Client: The target is a cytochrome c from Bacteroidota. Where does my 67-residue minibinder sit on it?

Target sequence: MKKSLLLLLPVLMLYGCSQNTEKTGETASTEEMPKTSDYDPERGEGKFDKVEIAEKLDTKMAAGGKEVFDLKCSSCHKLTDEKLVGPGWKGVSTRHKPEWIMNFITSPDAMIDKDPKVQAQLELCLVRMPNQNLSDDDARNILEFMRQNDGVQ

Starting binder sequence: QWQLEDEDDVEEYYDLYYRLYKLEKAGADGGSGRERRLMRRYRRRMRQLRRKFRRRRRQYQQQRRRQ

The predicted pose of the binder on its target:
């Protein structure tokens, strides 16, 4: 007499051995792009909406700005295009609007949170520009010194 | 260490952001099909650059560890 031999054992244990990673996959699902309508890249982020600039250099402001630069900025920035700790200042007043510059030097943390250029530089370098506690007048004088360095007369 | 290519890539990323900002400000969501296609192209390129920045950062961190 024949006897029954039936055996079906489907089932291997599915086994995720490694704690690799799947947590990371969820954040990559969006590749989130910054919403440009929430941030004006010409103005930046901060308290300055409009910065009045005369066509001619204000030499008194520029001299004051040089004094602040020598004291608070020169350890990290060159006046050339050469990078020291941070980028050199050559051309900065022509690449950025006055409002952007004023907002960045007075509110660096807010700009780091919002500005795509600052974020890209930080993502590559890990070097954060500290808040220097500049007064509005010191910041305006620095801006005029930047204009002088870029050839405004 | 920064490379000249890194600086060029950062400036491209910033320029693309500015182009998107201008398009959105000019009437954005009701724009022509051509404008919407441009915006999608710019966003795609910006995503590519963001991935490139993250890869470079990992490379720099690994170079430091090997020192």
């Amino acid at each position: 007499m024949k006897k029954s031999l039936l055996l079906l054992l489907p089932v291997l244990m599915l086994y995720g051995c490694s704690q690799n990673t799947e947590k990371t996959g969820e954040t990559a699902s969006t590749e989130e792009m910054p919403k440009t309508s929430d941030y004006d890249p010409e103005r930046g982020e901060g308290k300055f909406d409009k910065v009045e600039i005369a066509e001619k250099l204000d030499t008194k402001m520029a001299a004051g700005g040089k004094e602040v630069f020598d004291l608070k900025c020169s350890s990290c920035h060159k006046l050339t295009d050469e990078k020291l700790v941070g980028p050199g200042w050559k051309g900065v007043s022509t690449r950025h609007k006055p409002e952007w510059i004023m907002n960045f030097i007075t509110s660096p943390d807010a700009m780091i949170d919002k500005d795509p250029k600052v974020q890209a530089q930080l993502e590559l370098c890990l070097v954060r520009m500290p808040n220097q506690n500049l007064s509005d007048d010191d910041a305006r004088n620095i801006l005029e010194f930047m204009r002088q360095n870029d050839g405004v007369q | 260490q920064w490379q000249l290519e890194d600086e060029d890539d950062v400036e491209e990323y910033y320029d693309l952001y500015y182009r998107l900002y201008k398009l959105e400000k000019a009437g954005a969501d009701g724009g022509s099909g051509r404008e919407r296609r441009l915006m999608r192209r710019y966003r795609r390129r910006m995503r590519q650059l963001r991935r490139k920045f993250r890869r470079r950062r990992r490379q720099y961190q690994q170079q430091r560890r090997r020192q």

Consultant: The binder's first helix lies against target residues P34 to E42, H96 and P116 to L124. Its second helix meets the target around M33 and from A120 to L126. All structures and effects on binding here are computed estimates, not measurements. Each variant is compared with the baseline, the best design so far.

Client: Binder V10 rests against target K117, A120 and Q121, and binder R47 against target M33. Would V10Y/R47Y make the binder better?

Consultant: Probably not; it looks far worse, with no reliable placement on the target. Tyrosine may be too bulky for the valine's space, but either replacement could be responsible.

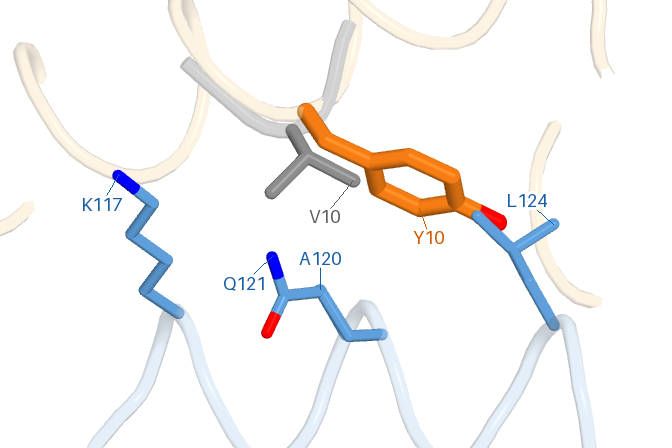
V10Y is overlaid on the earlier pose, with the old side chain gray, the new one orange, and target K117, A120, Q121 and L124 blue. Dashes in these pictures mark polar contacts in a single prediction; only those that persist from model to model count as bonds in the text.

Client: Binder R57 touches target L126. Does R57Y reduce the predicted affinity?

Consultant: Yes, sharply. No dependable pose emerges, perhaps because a rigid ring cannot fit where flexible arginine does.

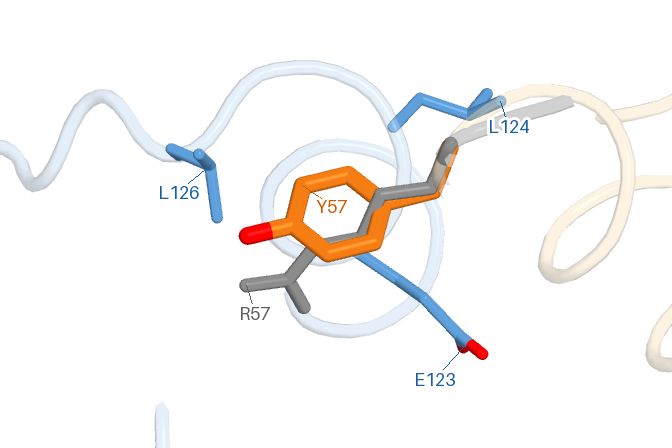
R57Y is overlaid on the earlier pose beside target E123, L124 and L126.

Client: Binder W2, in the opening loop, and L4, in the first helix, have no steady target contacts. If built, would W2Y/L4Q beat the baseline?

Consultant: Most likely, yes, and it becomes the baseline. Neither new residue holds the target steadily. Elsewhere, binder Y21 and E24 gain hydrogen bonds to target T36, while binder R47 leaves target M33. The benefit seems indirect and cannot be assigned to either replacement.

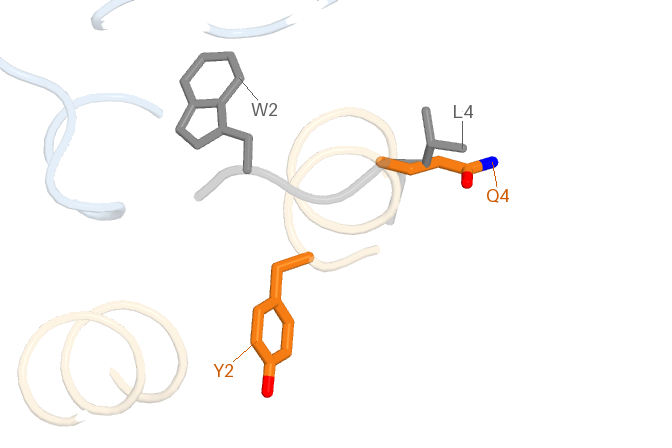
W2Y/L4Q is shown with the old binder overlaid on the new pose and no target residue nearby.

Client: Binder Y13, in the first helix, lies against target P116 and A120. Will the target be bound less tightly after Y13D?

Consultant: Yes, far less tightly in the prediction, which cannot place the binder confidently. Aspartate probably removes useful ring packing and puts a charge against nonpolar side chains.

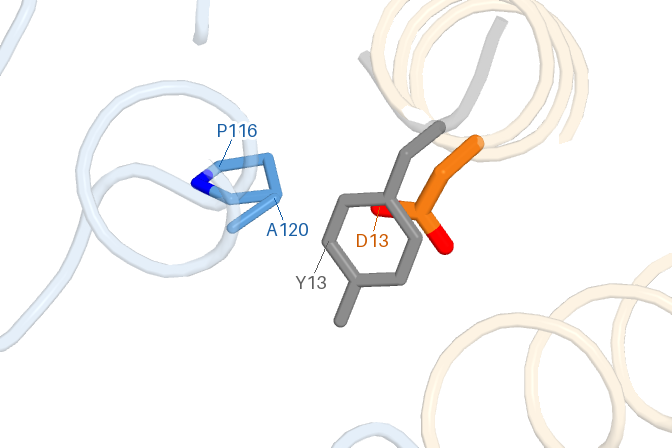
Y13D is shown with target P116 and A120.

Client: Binder R43, in the second helix, has no lasting target contact. Would R43M improve the binder?

Consultant: Probably not; it looks unchanged, so R43 stays. The methionine reaches target M33, but that nonpolar contact apparently adds little.

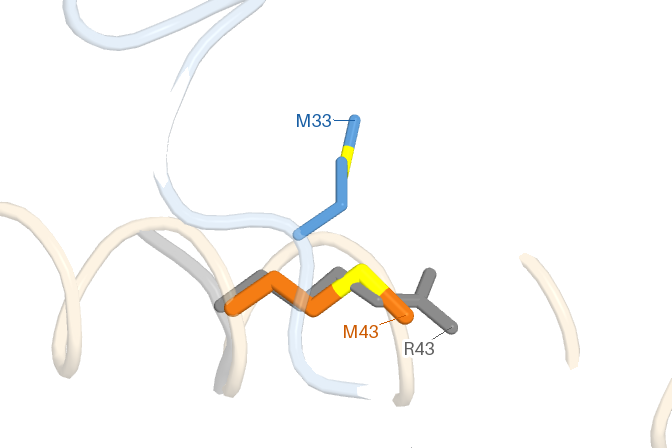
R43M is shown with target M33.

Client: Binder Y21 covers target T36, S37, Y39, D40 and P41, with hydrogen bonds to T36 and D40. Does Y21N lower the expected affinity?

Consultant: Yes, it lowers it. Asparagine touches only target T36, and the pose shifts. Binder Q3 gains contacts with target D81, P87 and G88, but binder Y13 loses target P116, and binder Y14 loses target H96 and its hydrogen bond to P41. The broad ring likely helps seat the whole first helix.

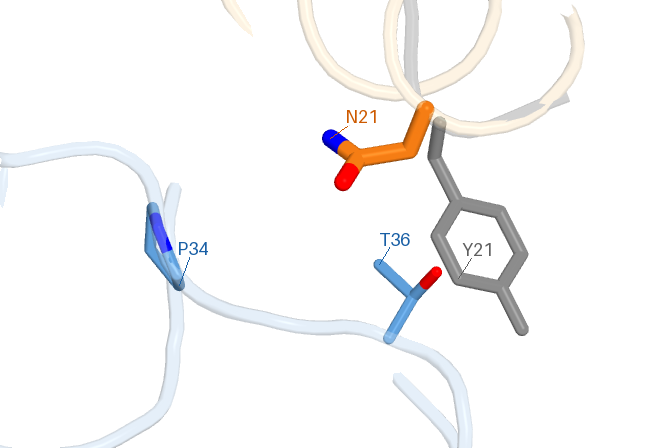
Y21N is shown near target P34 and T36, with the old binder overlaid on the new pose.

Client: In the first helix, binder E11 forms a salt bridge with target K117, and binder K25 grazes target S37. Would E11Y/K25H outperform the baseline?

Consultant: Probably not; it is predicted to fall far short, with no trustworthy pose. Losing the charge pair is a plausible cause, though K25H may contribute.

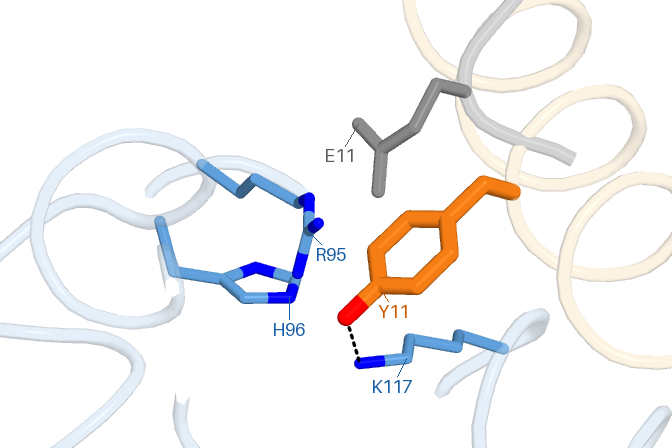
E11Y is shown with target R95, H96 and K117.

Client: Binder E11 pairs with target K117, and binder R54 with target E123. Will binding be looser after E11R/R54Q?

Consultant: Yes, it is predicted to be much looser, and the placement is uncertain. Arginine may repel target K117, while neutral glutamine cannot keep the other salt bridge. Their effects cannot be separated here.

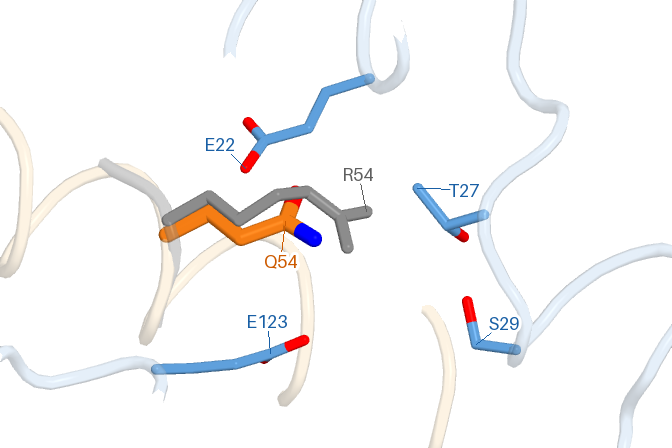
R54Q is overlaid on the earlier pose near target E22, T27, S29 and E123.

Client: In the current baseline, binder R57 lies against target E123 and C125. Would R57Y help in this setting?

Consultant: Probably not; it looks worse. This time the tyrosine has a modelled position, against target L126. That packing may not make up for removing a positive charge near target E123.

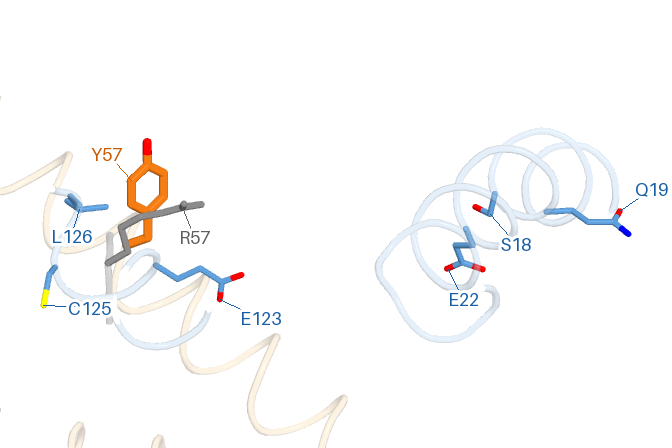
R57Y is shown with target residues including E123, C125 and L126.

Client: Binder R56, in the second helix, leans on target L124. Does R56K reduce the predicted affinity?

Consultant: No, it raises it, and K56 joins the baseline. Lysine keeps both the charge and the contact with target L124, while binder R50 loses its salt bridge to target E123. These contacts do not explain the gain.

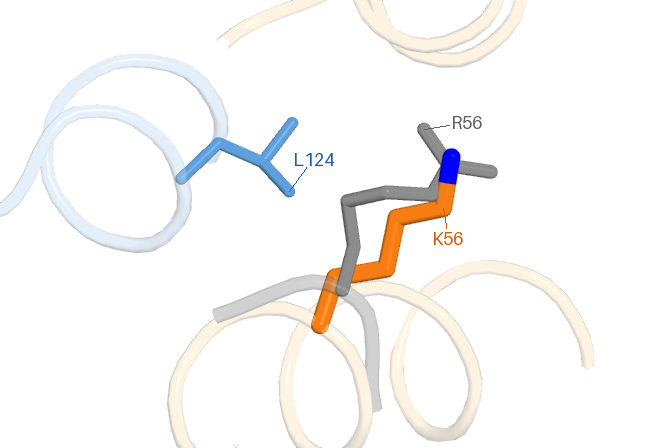
R56K is shown with target L124.

Client: Binder Q3, in the opening loop, has no stable contact with the target. Would a Q3T variant beat the baseline?

Consultant: Most likely, yes, so T3 is carried forward. It makes no stable contact either. Threonine might shape the start of the helix, but that is conjecture.

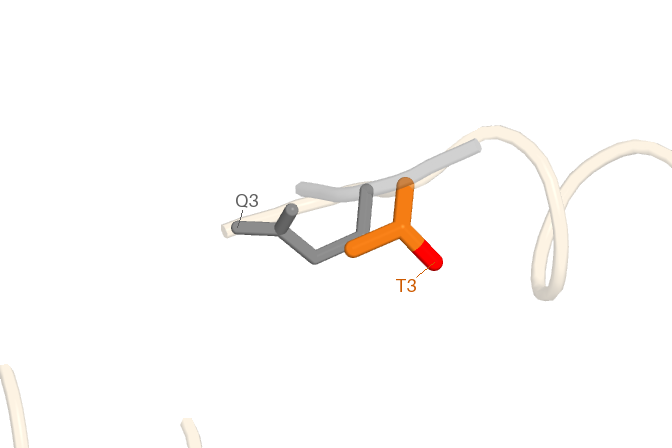
Q3T is shown with no target residue close enough to draw.

Client: Binder Y18, in the first helix, rests on target P41 and E42. Will the target be held less tightly after Y18K?

Consultant: No, more tightly, by prediction, and K18 enters the baseline. Lysine touches the same residues, and its charge may suit target E42, although no salt bridge appears. Binder Y2 gains target Q121, and binder Y14 gains a hydrogen bond to target H96. Binder Y21 loses its hydrogen bond to target D40, and binder R57 leaves target C125.

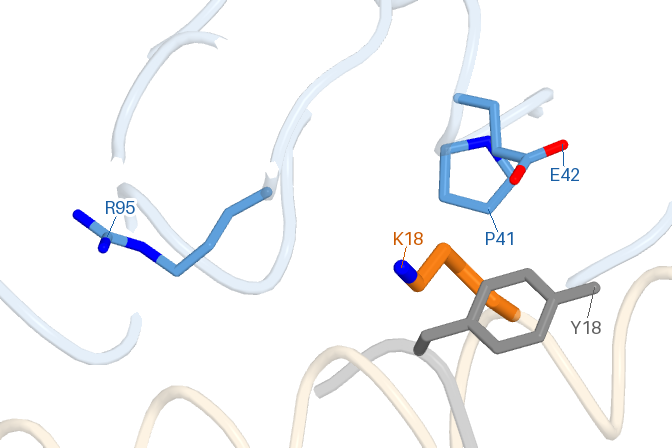
Y18K is shown with target P41, E42 and R95.

Client: Binder R50, in the second helix, only brushes target E32 and E123. Would R50V make a better binder?

Consultant: Probably not; it looks about the same, so R50 stays. Valine has no steady target contact, though binder Y13 and E24 gain packing against target A120 and T36, respectively. The arginine apparently contributes little.

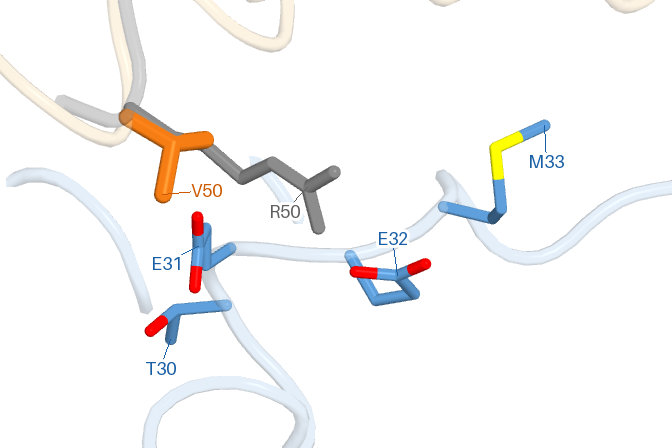
R50V is shown with target T30, E31, E32 and M33.

Client: Binder R58, on that same helix, makes no persistent target contact. Does R58N cost any affinity?

Consultant: No, predicted affinity stays about level, and the baseline stands. Binder R54 picks up target T30, and binder R57 forms a salt bridge with target E123. Asparagine itself stays off the interface, which probably explains the tolerance.

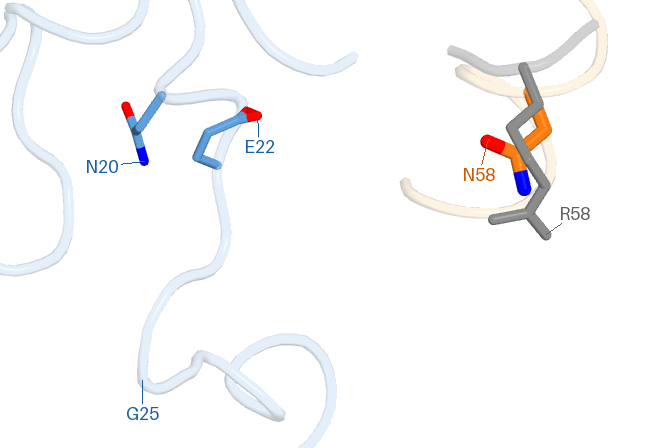
R58N is shown with target N20, E22 and G25.

Client: Binder R57 now rests against target E123. Assuming R57I were built, would it beat the baseline?

Consultant: Probably not; it is expected to fall far short. Isoleucine still touches target E123, but binder Y60 loses target L124. Since tyrosine also does poorly here, a flexible, positive side chain seems to suit this acidic neighbor.

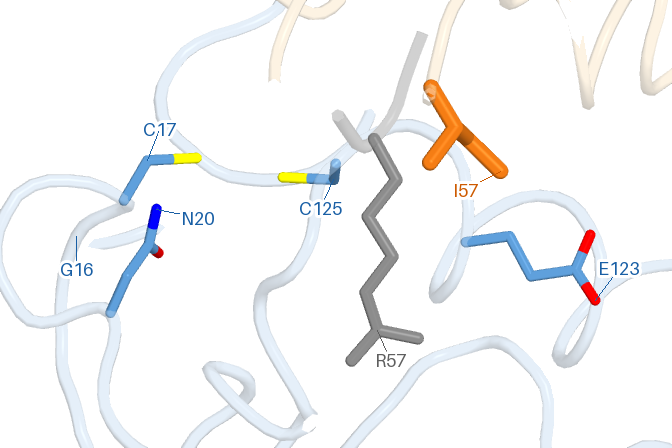
R57I is shown with target residues including C17, E123 and C125.

Client: Back at binder R50, with its glancing contacts to target E32 and E123, will R50L loosen binding?

Consultant: No, modelled binding is about equally tight, and R50 remains. Leucine skims target E32 and M33, while binder R57 gains a salt bridge to target E123. As with valine, the position seems too peripheral to matter much.

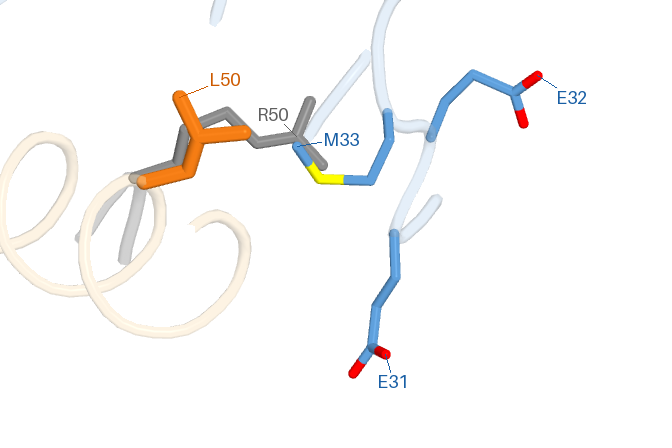
R50L is shown with target E31, E32 and M33.

Client: Binder Y60, late in the second helix, sits against target L124 and C125. Would Y60R be an improvement?

Consultant: Probably not; it looks even, so Y60 is kept. Arginine retains target C125 and hydrogen bonds to the backbone of target L124, perhaps offsetting the lost ring packing.

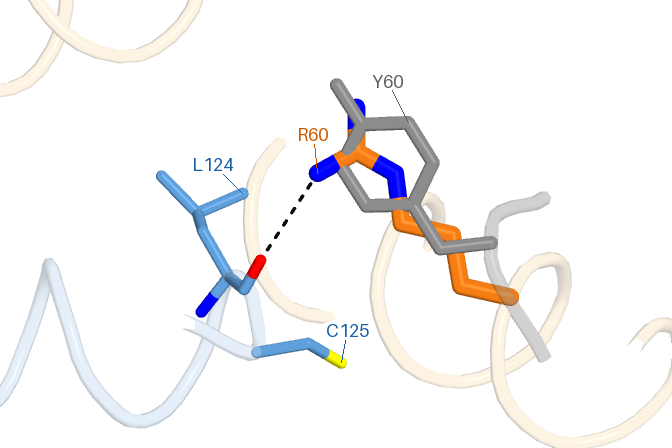
Y60R is shown with target L124 and C125.

Client: Binder E11 now forms salt bridges with target R95 and K117. Does E11D reduce affinity?

Consultant: No, the prediction leaves it about as is, and E11 stays. The shorter aspartate pairs only with target K117, while binder R47 gains a contact with target T30. Both variants lacking an acid here fare badly, suggesting that the charge matters, though each also carries a second replacement.

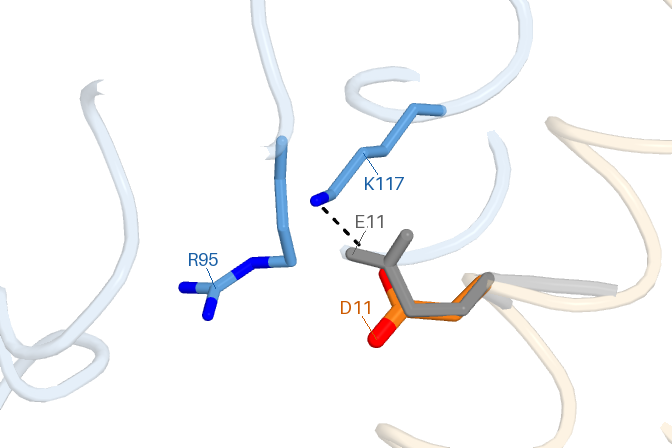
E11D is shown with target R95 and K117.

Client: Binder F53, in the second helix, nestles against target A120, E123 and L124. If built, would F53Y surpass the baseline?

Consultant: Probably not; it is predicted to trail by a wide margin. Tyrosine keeps those neighbors, and binder R57 gains a hydrogen bond to the backbone of target L122. However, binder Y2 loses target Q121, and binder Y60 loses target L124. The added hydroxyl may be costly to bury, disturbing nearby packing.

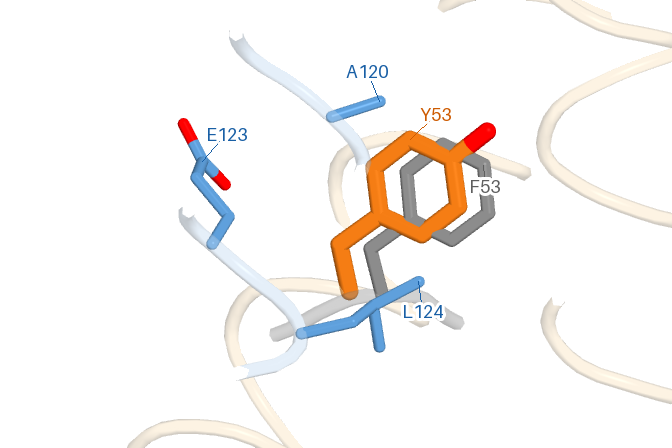
F53Y is shown with target A120, E123 and L124.

Client: Which design comes out best overall?

Consultant: The one carrying W2Y/Q3T/L4Q/Y18K/R56K. It is predicted to be far better than the start, with a confidently modelled interface.

Its sequence is: QYTQEDEDDVEEYYDLYKRLYKLEKAGADGGSGRERRLMRRYRRRMRQLRRKFRRKRRQYQQQRRRQ

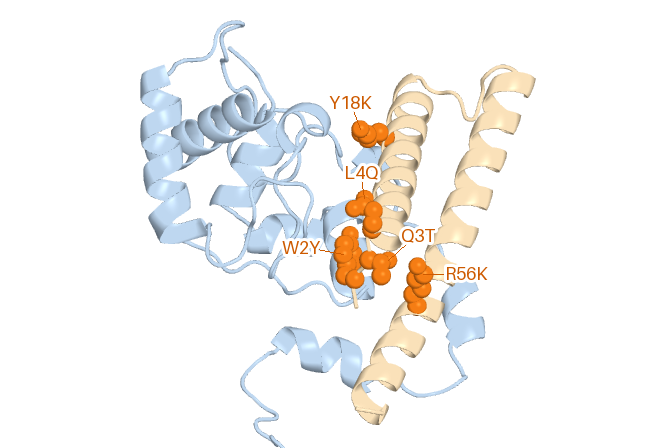
The final complex shows the target in pale blue, the binder in pale orange, and side chains that differ from the start as orange spheres.

Client: What does this target want from a binder?

Consultant: On the binder's first helix, the predictions favor aromatic rings at Y13, against target P116, and Y21, across the target's T36 to P41 stretch. They also favor an acid at position 11 facing target K117, and lysine over tyrosine at 18 beside target E42. Binder V10, Y14, Y17, L20 and E24 fill out that face, though none is varied alone.

On the second helix, they favor phenylalanine at 53 and lysine at 56 against target L124, with arginine at 57 beside target E123. Binder positions 43, 50, 58 and 60 tolerate the replacements tried. At the binder's N-terminus, T3 and the pair Y2 and Q4 are preferred, with Y2 ultimately lying against target K83, Q121, L124 and L126.

The predictions argue against small polar residues at binder positions 13 and 21, a ring hydroxyl at 53, and tyrosine or isoleucine at 57. Extra bulk at 10 and loss of the acid at 11 also look risky, although that evidence comes only from paired replacements.